# An antibody Fv against EutM

The target is the ethanolamine utilization protein EutM: MNQALGLIETRGLVAAIEAADAMVKAARVTFLGRQKVRGGLTAVMVSGDVGAVKAAVDAGSAACQRVGTLVSAHVIPRPADDIAAMMPALPDKKRSRTVTKKRPQRRTKRTGRKKK

The starting Fv, with heavy and light chains each numbered sequentially: VH: QVQLQQSDAELVKPGASVKISCKASGYNFTSSFIHWAKQKPEQGLEWIGYIRVSNGKTKYNEKFKGKATLTADKSSSTAYMQLNSLTSEDSAVYFCKRAPPDHWGQGTTLTVSS VL: DIQMTQSPASLSVSVGETVTITCRASENIEILVAWYQQKQGKSPQLLVYAYRILADGVPSRFSGSGSGTQYSLKINSLQSEDFGSYYCQHLWKSPFTFGGGTRLEIK

Backbone model:
Amino acid sequence: MNQALGLIETRGLVAAIEAADAMVKAARVTFLGRQKVRGGLTAVMVSGDVGAVKAAVDAGSAACQRVGTLVSAHVIPRPADDIAAMMPALPDKKRSRTVTKKRPQRRTKRTGRKKK
Amino acid sequence: QVQLQQSDAELVKPGASVKISCKASGYNFTSSFIHWAKQKPEQGLEWIGYIRVSNGKTKYNEKFKGKATLTADKSSSTAYMQLNSLTSEDSAVYFCKRAPPDHWGQGTTLTVSS
Amino acid sequence: DIQMTQSPASLSVSVGETVTITCRASENIEILVAWYQQKQGKSPQLLVYAYRILADGVPSRFSGSGSGTQYSLKINSLQSEDFGSYYCQHLWKSPFTFGGGTRLEIK
Repeated sequence: MNQALGLIETRGLVAAIEAADAMVKAARVTFLGRQKVRGGLTAVMVSGDVGAVKAAVDAGSAACQRVGTLVSAHVIPRPADDIAAMMPALPDKKRSRTVTKKRPQRRTKRTGRKKK
Repeated sequence: QVQLQQSDAELVKPGASVKISCKASGYNFTSSFIHWAKQKPEQGLEWIGYIRVSNGKTKYNEKFKGKATLTADKSSSTAYMQLNSLTSEDSAVYFCKRAPPDHWGQGTTLTVSS
Repeated sequence: DIQMTQSPASLSVSVGETVTITCRASENIEILVAWYQQKQGKSPQLLVYAYRILADGVPSRFSGSGSGTQYSLKINSLQSEDFGSYYCQHLWKSPFTFGGGTRLEIK
């Protein structure tokens, strides 16, 4: 079964970091990374089961709004193909590692675990 | 640096078959997808299909089923597209592309003439 | 199959002008649209994906927008290197069809 895709667009890096942290803590999702959209806007993307992605996007949106500006949020349920087949690019994973340095990470519900 | 080097231009007769190669270097070929597209002169792009190199899984635009066959050779890091029963409608430039992230081959011009 | 109707088919404009190219999908494509630039004799190059994310190295004068079935690529303050052909492509479900293209020519 193909995984769902979640995308949150924030103004500023601090809001993106908070959104990403909340997303991976709230549900069993894979953090795909973050990418500049344009100007001061940043996109954060996750993948996983559709229910998990919806929960993650909800939590990430709430976390973003507490510290900054949420520009948009999207959940793309059940794409027909593998995300890798249907995405011409994915966010830079190097940036995603700094988001999770404080706690053990995704694939578990533990907070503060690093993710690669 | 990533490179997708496609085979040279081909001039062939109607009814023949051709096999276009797309040799990858500078990245992990086995973990990638290779897409193929057709572009006739002064016309737009048509998506043909993809192959997932790791397991050979293919997906085709129905328009090209029976016309195109996609394969990959892990040991030579080369993807292939075979085109069968060529007609003048198959004259075009053909591109291979890795994604993600996007990286396009230089294109292979196929001319089918009697 | 999802059809992508791209307009305009061609456009003649001057350096410094602002251009908008539009693609309409025959069904909802869930923001999964990419935009490509193709210079004459070259391979297409990715400009925008996931409707508004710029590919690495793409100047900020390019921007994507849209929702549902309608998406646009905007080019502010055209530069001489921006002339060429532009294509949209949906990546929602196979076949991953392209729009018919827009040829952008110097006036």

All structures and binding outcomes here are computed predictions, with no affinity measurements behind them.

## The CDR3 loops and heavy CDR1 and CDR2

The first variant changes heavy Pro100 to Asp and light Leu91 to Pro. Pro100 rests against target Ala84, Ala89 and Leu90, and Leu91 against target Met86 and Pro88. Predicted binding is much weaker. Asp100 trades its packing for a hydrogen bond to the Ala89 backbone, Pro91 retains only Met86, and heavy Asp102 lets go of Pro88. This nonpolar stretch probably suits a carboxylate poorly, though either replacement could be responsible.

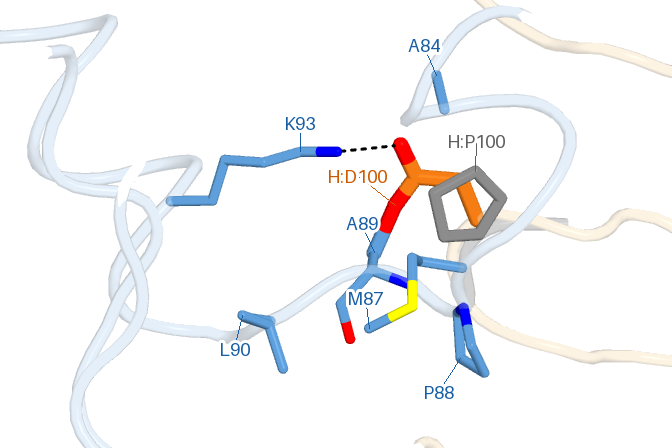
Heavy Pro100 to Asp near target Ala84, Ala89 and Leu90, with the old side chain gray, the new one orange and target residues blue. These views use one predicted model apiece and draw its polar contacts as dashes; the text goes by what most predictions agree on, which may be fewer bonds.

The starting Fv remains the working design and next takes heavy Phe33 to Thr and heavy Tyr50 to Phe. Phe33 covers target Asp82, Ala84 and Ala85, while Tyr50 hydrogen-bonds to target Asp81 and lies against Ala85. The variant ranks worse. Thr33 makes no lasting contact and Phe50 only grazes Ala85. Losing a ring at one position and a hydroxyl at the other likely loosens the hold on this acidic patch.

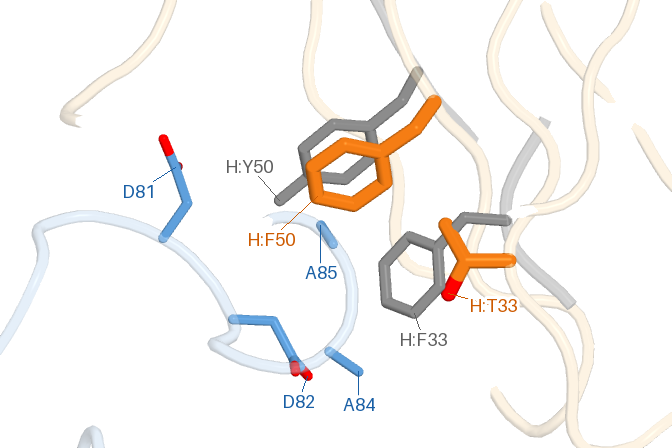
Heavy Phe33 to Thr and Tyr50 to Phe beside target Asp81, Asp82, Ala84 and Ala85.

Heavy Ala99 to Trp is paired with light Arg52 to Lys. Ala99 skims target Ala84, Met87 and Pro88; Arg52 lies on target Val37 and forms a salt bridge with Glu9. The predicted effect is negative. Lys52 preserves those contacts, and Trp99 packs along target Ala85 to Pro88 with hydrogen bonds to the backbone. However, heavy Pro100 loses Ala84 and Leu90, and heavy Asp102 its backbone bond to Pro88, so the indole may displace its neighbors.

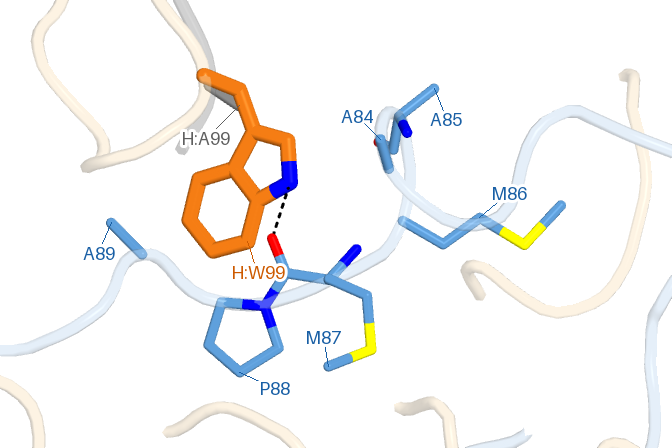
Heavy Ala99 to Trp alongside target Ala84 through Ala89.

Another variant combines heavy Tyr50 to Arg, at the hydrogen bond to target Asp81, with light Ile31 to Tyr, at a CDR1 contact with target His74 and Ile76. The modelled interface deteriorates. Tyr31 keeps both partners, but Arg50 forms no salt bridge with Asp81 and merely brushes Ala85. Opposite charge alone seems a poor substitute for a well-placed tyrosine.

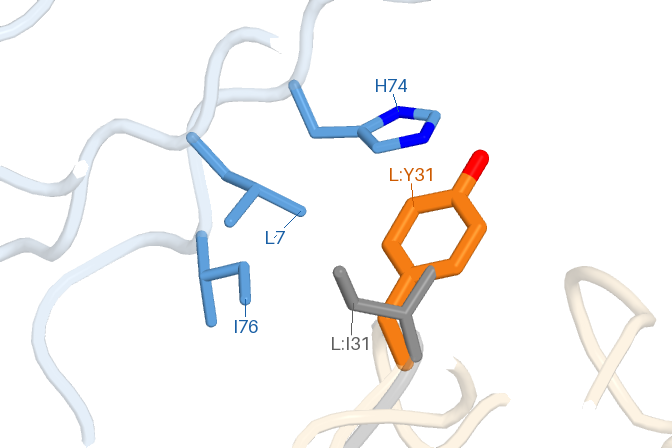
Light Ile31 to Tyr near target Leu7, His74 and Ile76.

Heavy Tyr50 to Glu alters the same Asp81 contact, alongside light Glu30 to Asp, which shortens a side chain resting on target Ile76. This variant ranks far worse. The Fv cannot be placed reliably, so its contacts are unknown. Repulsion between Glu50 and target Asp81 is a plausible contributor.

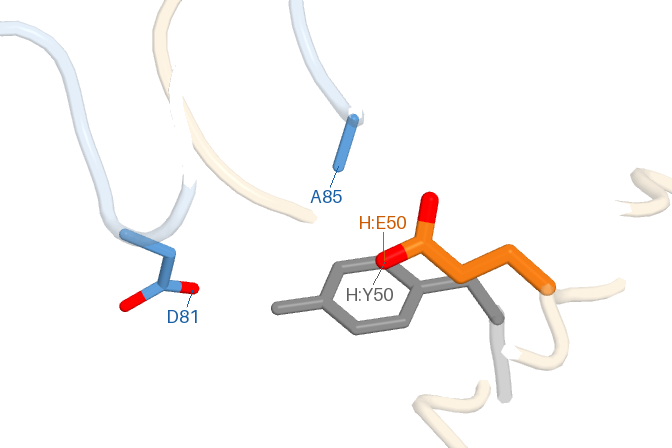
Heavy Tyr50 to Glu, shown with target Asp81 and Ala85.

## The light-chain face and heavy CDR2 and CDR3

Heavy Ala99 to Leu comes with light Leu32 to Trp, Leu54 to Trp and Phe96 to Asn. Leu32 contacts target Ile76 and Phe96 contacts Asp81, while Ala99 lies loosely by target Met87 and Leu54 by the strand from Gln35 to Arg38. The predicted effect is strongly negative. No dependable binding arrangement emerges. Added bulk may crowd the interface, but the loss of the Phe96 ring could also matter.

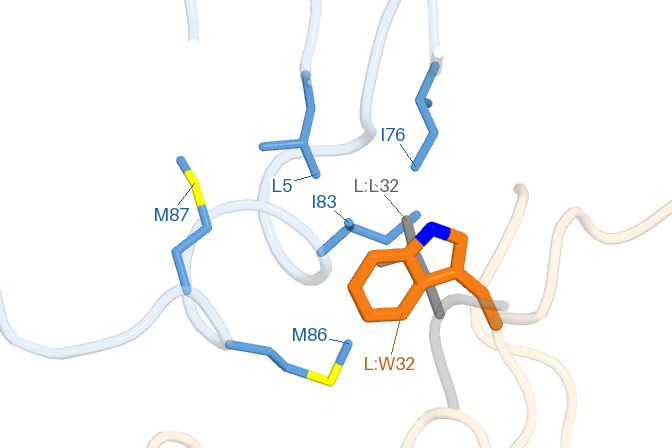
Light Leu32 to Trp among target Leu5, Ile76, Ile83, Met86 and Met87.

Light Tyr49 to Lys and light Ala50 to Ser change adjacent residues. Tyr49, in the framework, lies across target Met87, Pro88 and Ala89, and Ala50 just reaches target Leu7 and Met87. Predicted binding becomes far weaker, and the position of the Fv is uncertain. A charge and a hydroxyl probably sit badly against this hydrophobic surface.

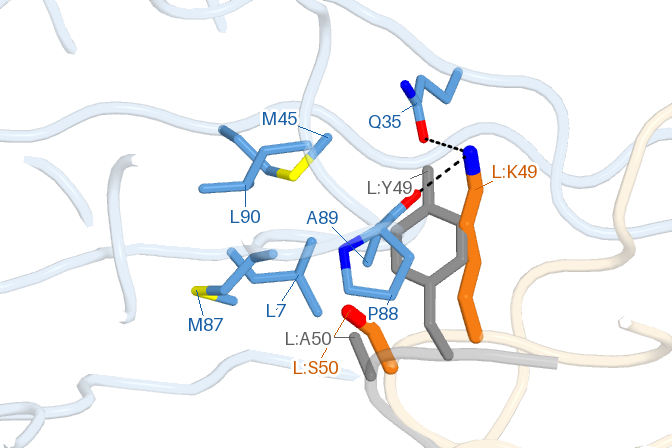
Light Tyr49 to Lys and Ala50 to Ser near target Leu7, Met87, Pro88 and Ala89.

The next variant carries heavy Arg52 to Lys and Pro101 to Tyr, plus light Leu91 to Ala and Phe96 to Trp. Heavy Arg52 pairs with target Asp82, and Pro101 grazes target Pro88 and Ala89. Leu91 packs against Met86 and Pro88, and Phe96 against Asp81. The modelled interface improves, and this becomes the working design.

Lys52 keeps the salt bridge, Tyr101 touches only lightly, and Ala91 draws back, while Trp96 reaches Met86 as well as Asp81. Heavy Asp102 releases Pro88, but heavy Lys97 now hydrogen-bonds to the Pro88 backbone, and heavy Pro100 makes a backbone bond with target Leu90. The smaller residue at 91 may make room for the indole at 96, though no replacement can be credited alone.

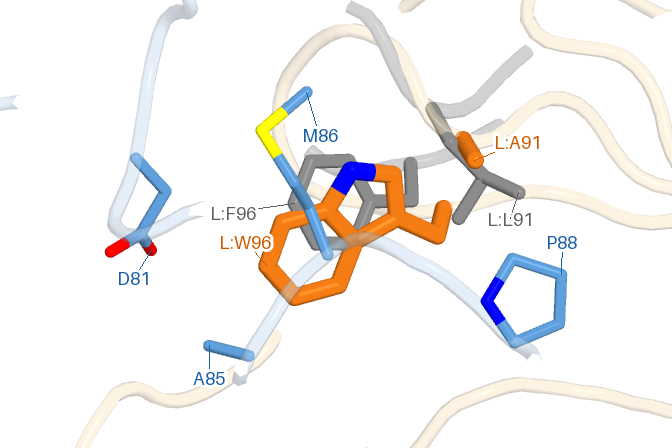
Light Phe96 to Trp and Leu91 to Ala beside target Asp81, Ala85, Met86 and Pro88.

On this new background, heavy Pro100 to Phe joins light Tyr49 to Thr, Tyr51 to Arg and Trp92 to Leu. Pro100 holds target Ala84 and Leu90, Tyr49 covers Pro88 to Leu90, Tyr51 skims Glu9, Ser72 and His74, and Trp92 rests on Ile76 and Pro79. The result ranks much worse. The Fv shifts: Phe100 moves to Ala85 and Met86, Thr49 and Leu92 make only faint contact, and heavy Tyr50 loses its bond to Asp81. A salt bridge from Arg51 to Glu9 apparently cannot offset the lost packing.

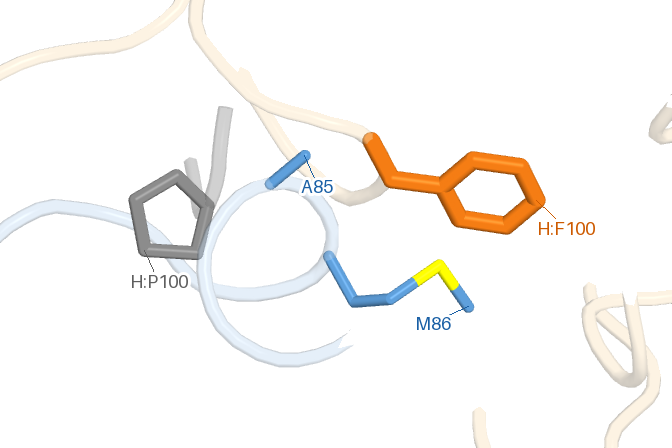
Heavy Pro100 to Phe near target Ala85 and Met86, with the old binder overlaid on the new pose.

Heavy His35 to Asn and Tyr101 to Glu are tried with light Ile31 to Pro and Leu54 to Phe. His35 bonds to the target Ala85 backbone, Tyr101 lies lightly by Pro88 to Leu90, Ile31 touches His74, and Leu54 contacts Gln35 and Val37. The modelled interface deteriorates sharply. Asn35 keeps the bond and Pro31 touches His74 and Ile76, but Glu101 finds no stable partner and Phe54 moves to Arg38. The pose changes, carrying heavy Tyr50 from Asp81 to Asp82. The contacts do not reveal which replacement drives this.

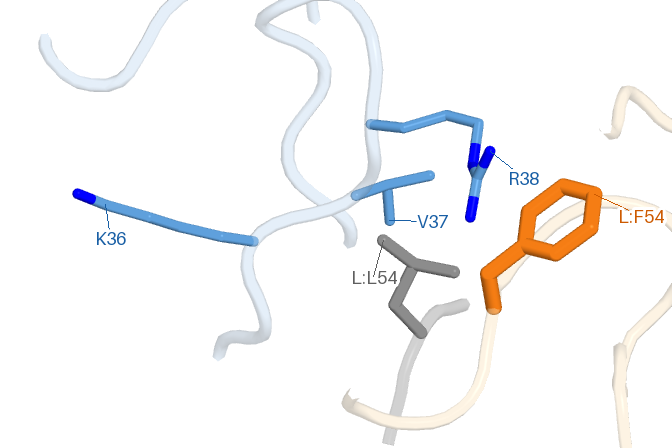
Light Leu54 to Phe beside target Lys36, Val37 and Arg38.

## Around target Asp82 and Pro88

Heavy Phe33 to Tyr is combined with heavy Lys57 to Arg. Phe33 covers target Asp82, Ala84 and Ala85, while Lys57 hardly reaches Asp81. Predicted binding is stronger, and both replacements enter the working design. Tyr33 retains the ring's packing and adds a hydrogen bond to Asp82, whereas Arg57 only brushes that residue. The hydroxyl is the likelier source of the gain, although it is not tested alone.

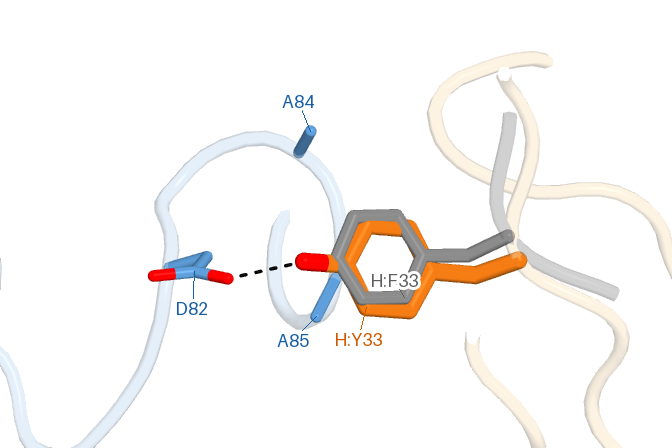
Heavy Phe33 to Tyr against target Asp82, Ala84 and Ala85.

Heavy Tyr50 to Phe returns, with light Leu32 to Val, Tyr49 to Phe and Ala91 to Leu. Tyr50 bonds to target Asp81, Leu32 touches Ile76 and Met87, Tyr49 spans Pro88 to Leu90, and Ala91 skims Met86 and Pro88. The predicted effect is large and negative. Phe50 keeps only Ala85, Phe49 slides toward Met45 and Met87, Val32 exchanges Met87 for Met86, and Leu91 packs against Met86 and Pro88. Light Asp56 also loses its salt bridge to target Arg95. The tyrosine hydroxyls may help hold the interface in register.

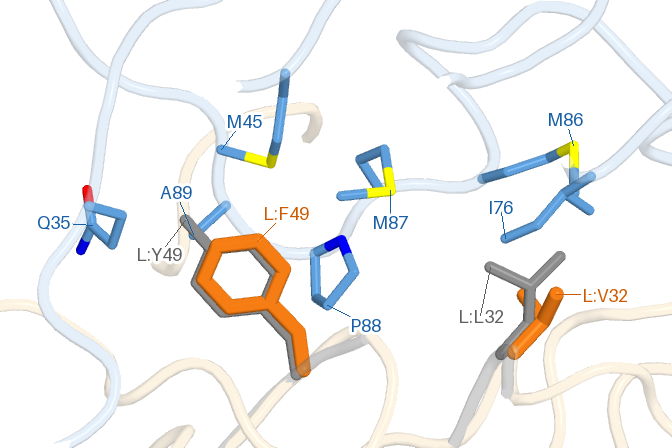
Light Tyr49 to Phe and Leu32 to Val near target Met45, Ile76 and Met86 through Ala89, with the old binder overlaid on the new pose.

Light Ala91 to Leu, at the same loose contact with Met86 and Pro88, now accompanies light Val33 to Ile, which has no regular target partner. The variant ranks worse. Leu91 packs against both residues, Ile33 stays off the target, and heavy Tyr33 loses its packing on Asp82. Leucine may crowd light Trp96, but with other contacts gained, the decline is not clearly explained.

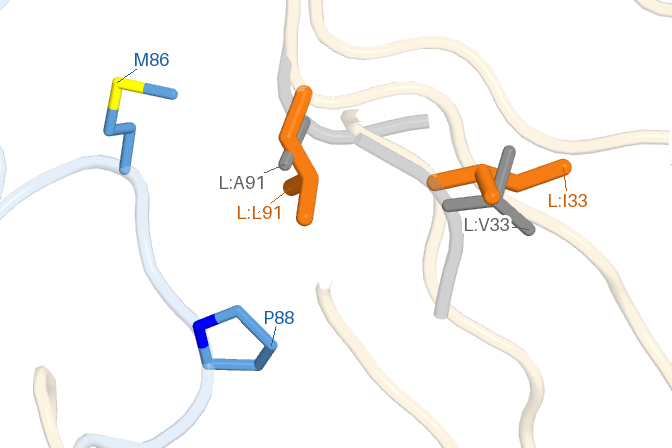
Light Ala91 to Leu and Val33 to Ile, shown with target Met86 and Pro88.

## Charged contacts and the light framework

Heavy Tyr33 to Lys and Tyr50 to Thr come with light Arg52 to His and Asp56 to Glu. The tyrosines bond to target Asp82 and Asp81 respectively. Arg52 pairs with target Glu9, and Asp56 with Gln35 and Arg95. Predicted binding is much weaker. The modelling settles on no trustworthy placement, perhaps because both rings are gone and the largely neutral histidine is a poor partner for Glu9.

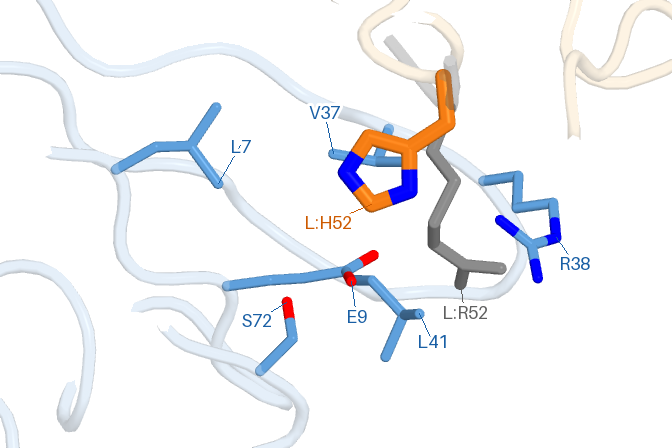
Light Arg52 to His near target Glu9, Val37 and Arg38.

Heavy Ala99 to Pro is paired with light Tyr49 to Phe. Ala99 grazes target Ala84, Ala85 and Met87, and Tyr49 covers Pro88 to Leu90. The modelled interface deteriorates greatly. Pro99 packs along Ala85 to Met87, but the Fv shifts, Phe49 ends up on Val37, and heavy Tyr33 and Tyr50 lose their bonds to the aspartates. Either a constrained heavy CDR3 or the missing hydroxyl could be the cause.

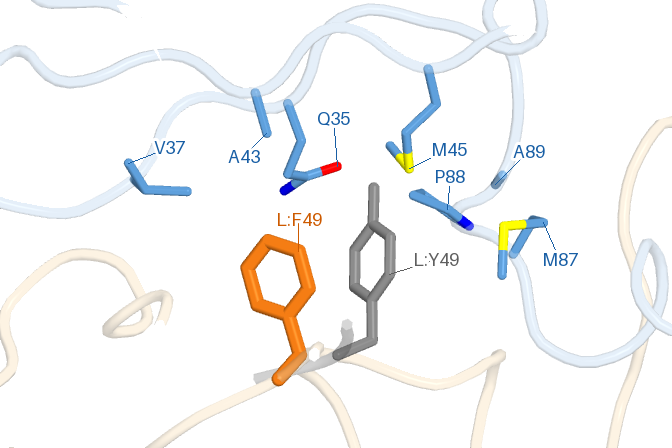
Light Tyr49 to Phe, shown with target Val37, Met87, Pro88 and Ala89.

## What EutM asks of a binder

The best design carries heavy Phe33 to Tyr, Arg52 to Lys, Lys57 to Arg and Pro101 to Tyr, with light Leu91 to Ala and Phe96 to Trp. It ranks far better than the start, and its interface is predicted with confidence.

Its sequence is: VH: QVQLQQSDAELVKPGASVKISCKASGYNFTSSYIHWAKQKPEQGLEWIGYIKVSNGRTKYNEKFKGKATLTADKSSSTAYMQLNSLTSEDSAVYFCKRAPYDHWGQGTTLTVSS VL: DIQMTQSPASLSVSVGETVTITCRASENIEILVAWYQQKQGKSPQLLVYAYRILADGVPSRFSGSGSGTQYSLKINSLQSEDFGSYYCQHAWKSPWTFGGGTRLEIK

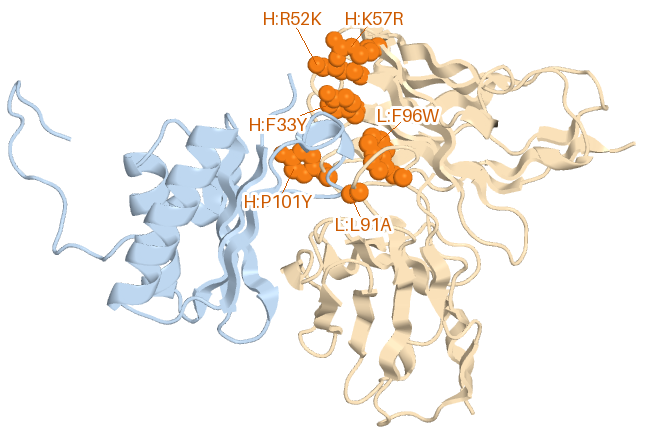
The final complex, with the target pale blue, the binder pale orange and side chains that differ from the start as orange spheres.

At target Asp81 and Asp82, the predictions favor tyrosines at heavy 33 and 50, which both pack and hydrogen-bond, supported by salt bridges from heavy Lys52 and Lys59. Along target Ala84 to Leu90, they favor ring packing from heavy Pro100 and light Tyr49, backbone bonds from heavy His35 and Lys97, and a small light Ala91 together with a large Trp96. Light Ile31, Leu32 and Trp92 supply nonpolar cover around target Ile76, while light Arg52 and Asp56 complement target Glu9 and Arg95.

The predictions argue against replacing heavy Tyr50 or light Tyr49, even with Phe, enlarging heavy Ala99, or putting new charges against the nonpolar stretch. These replacements always come with others, so the lessons for single positions remain inferences. A new contact appears to help most when it leaves the surrounding ones in place.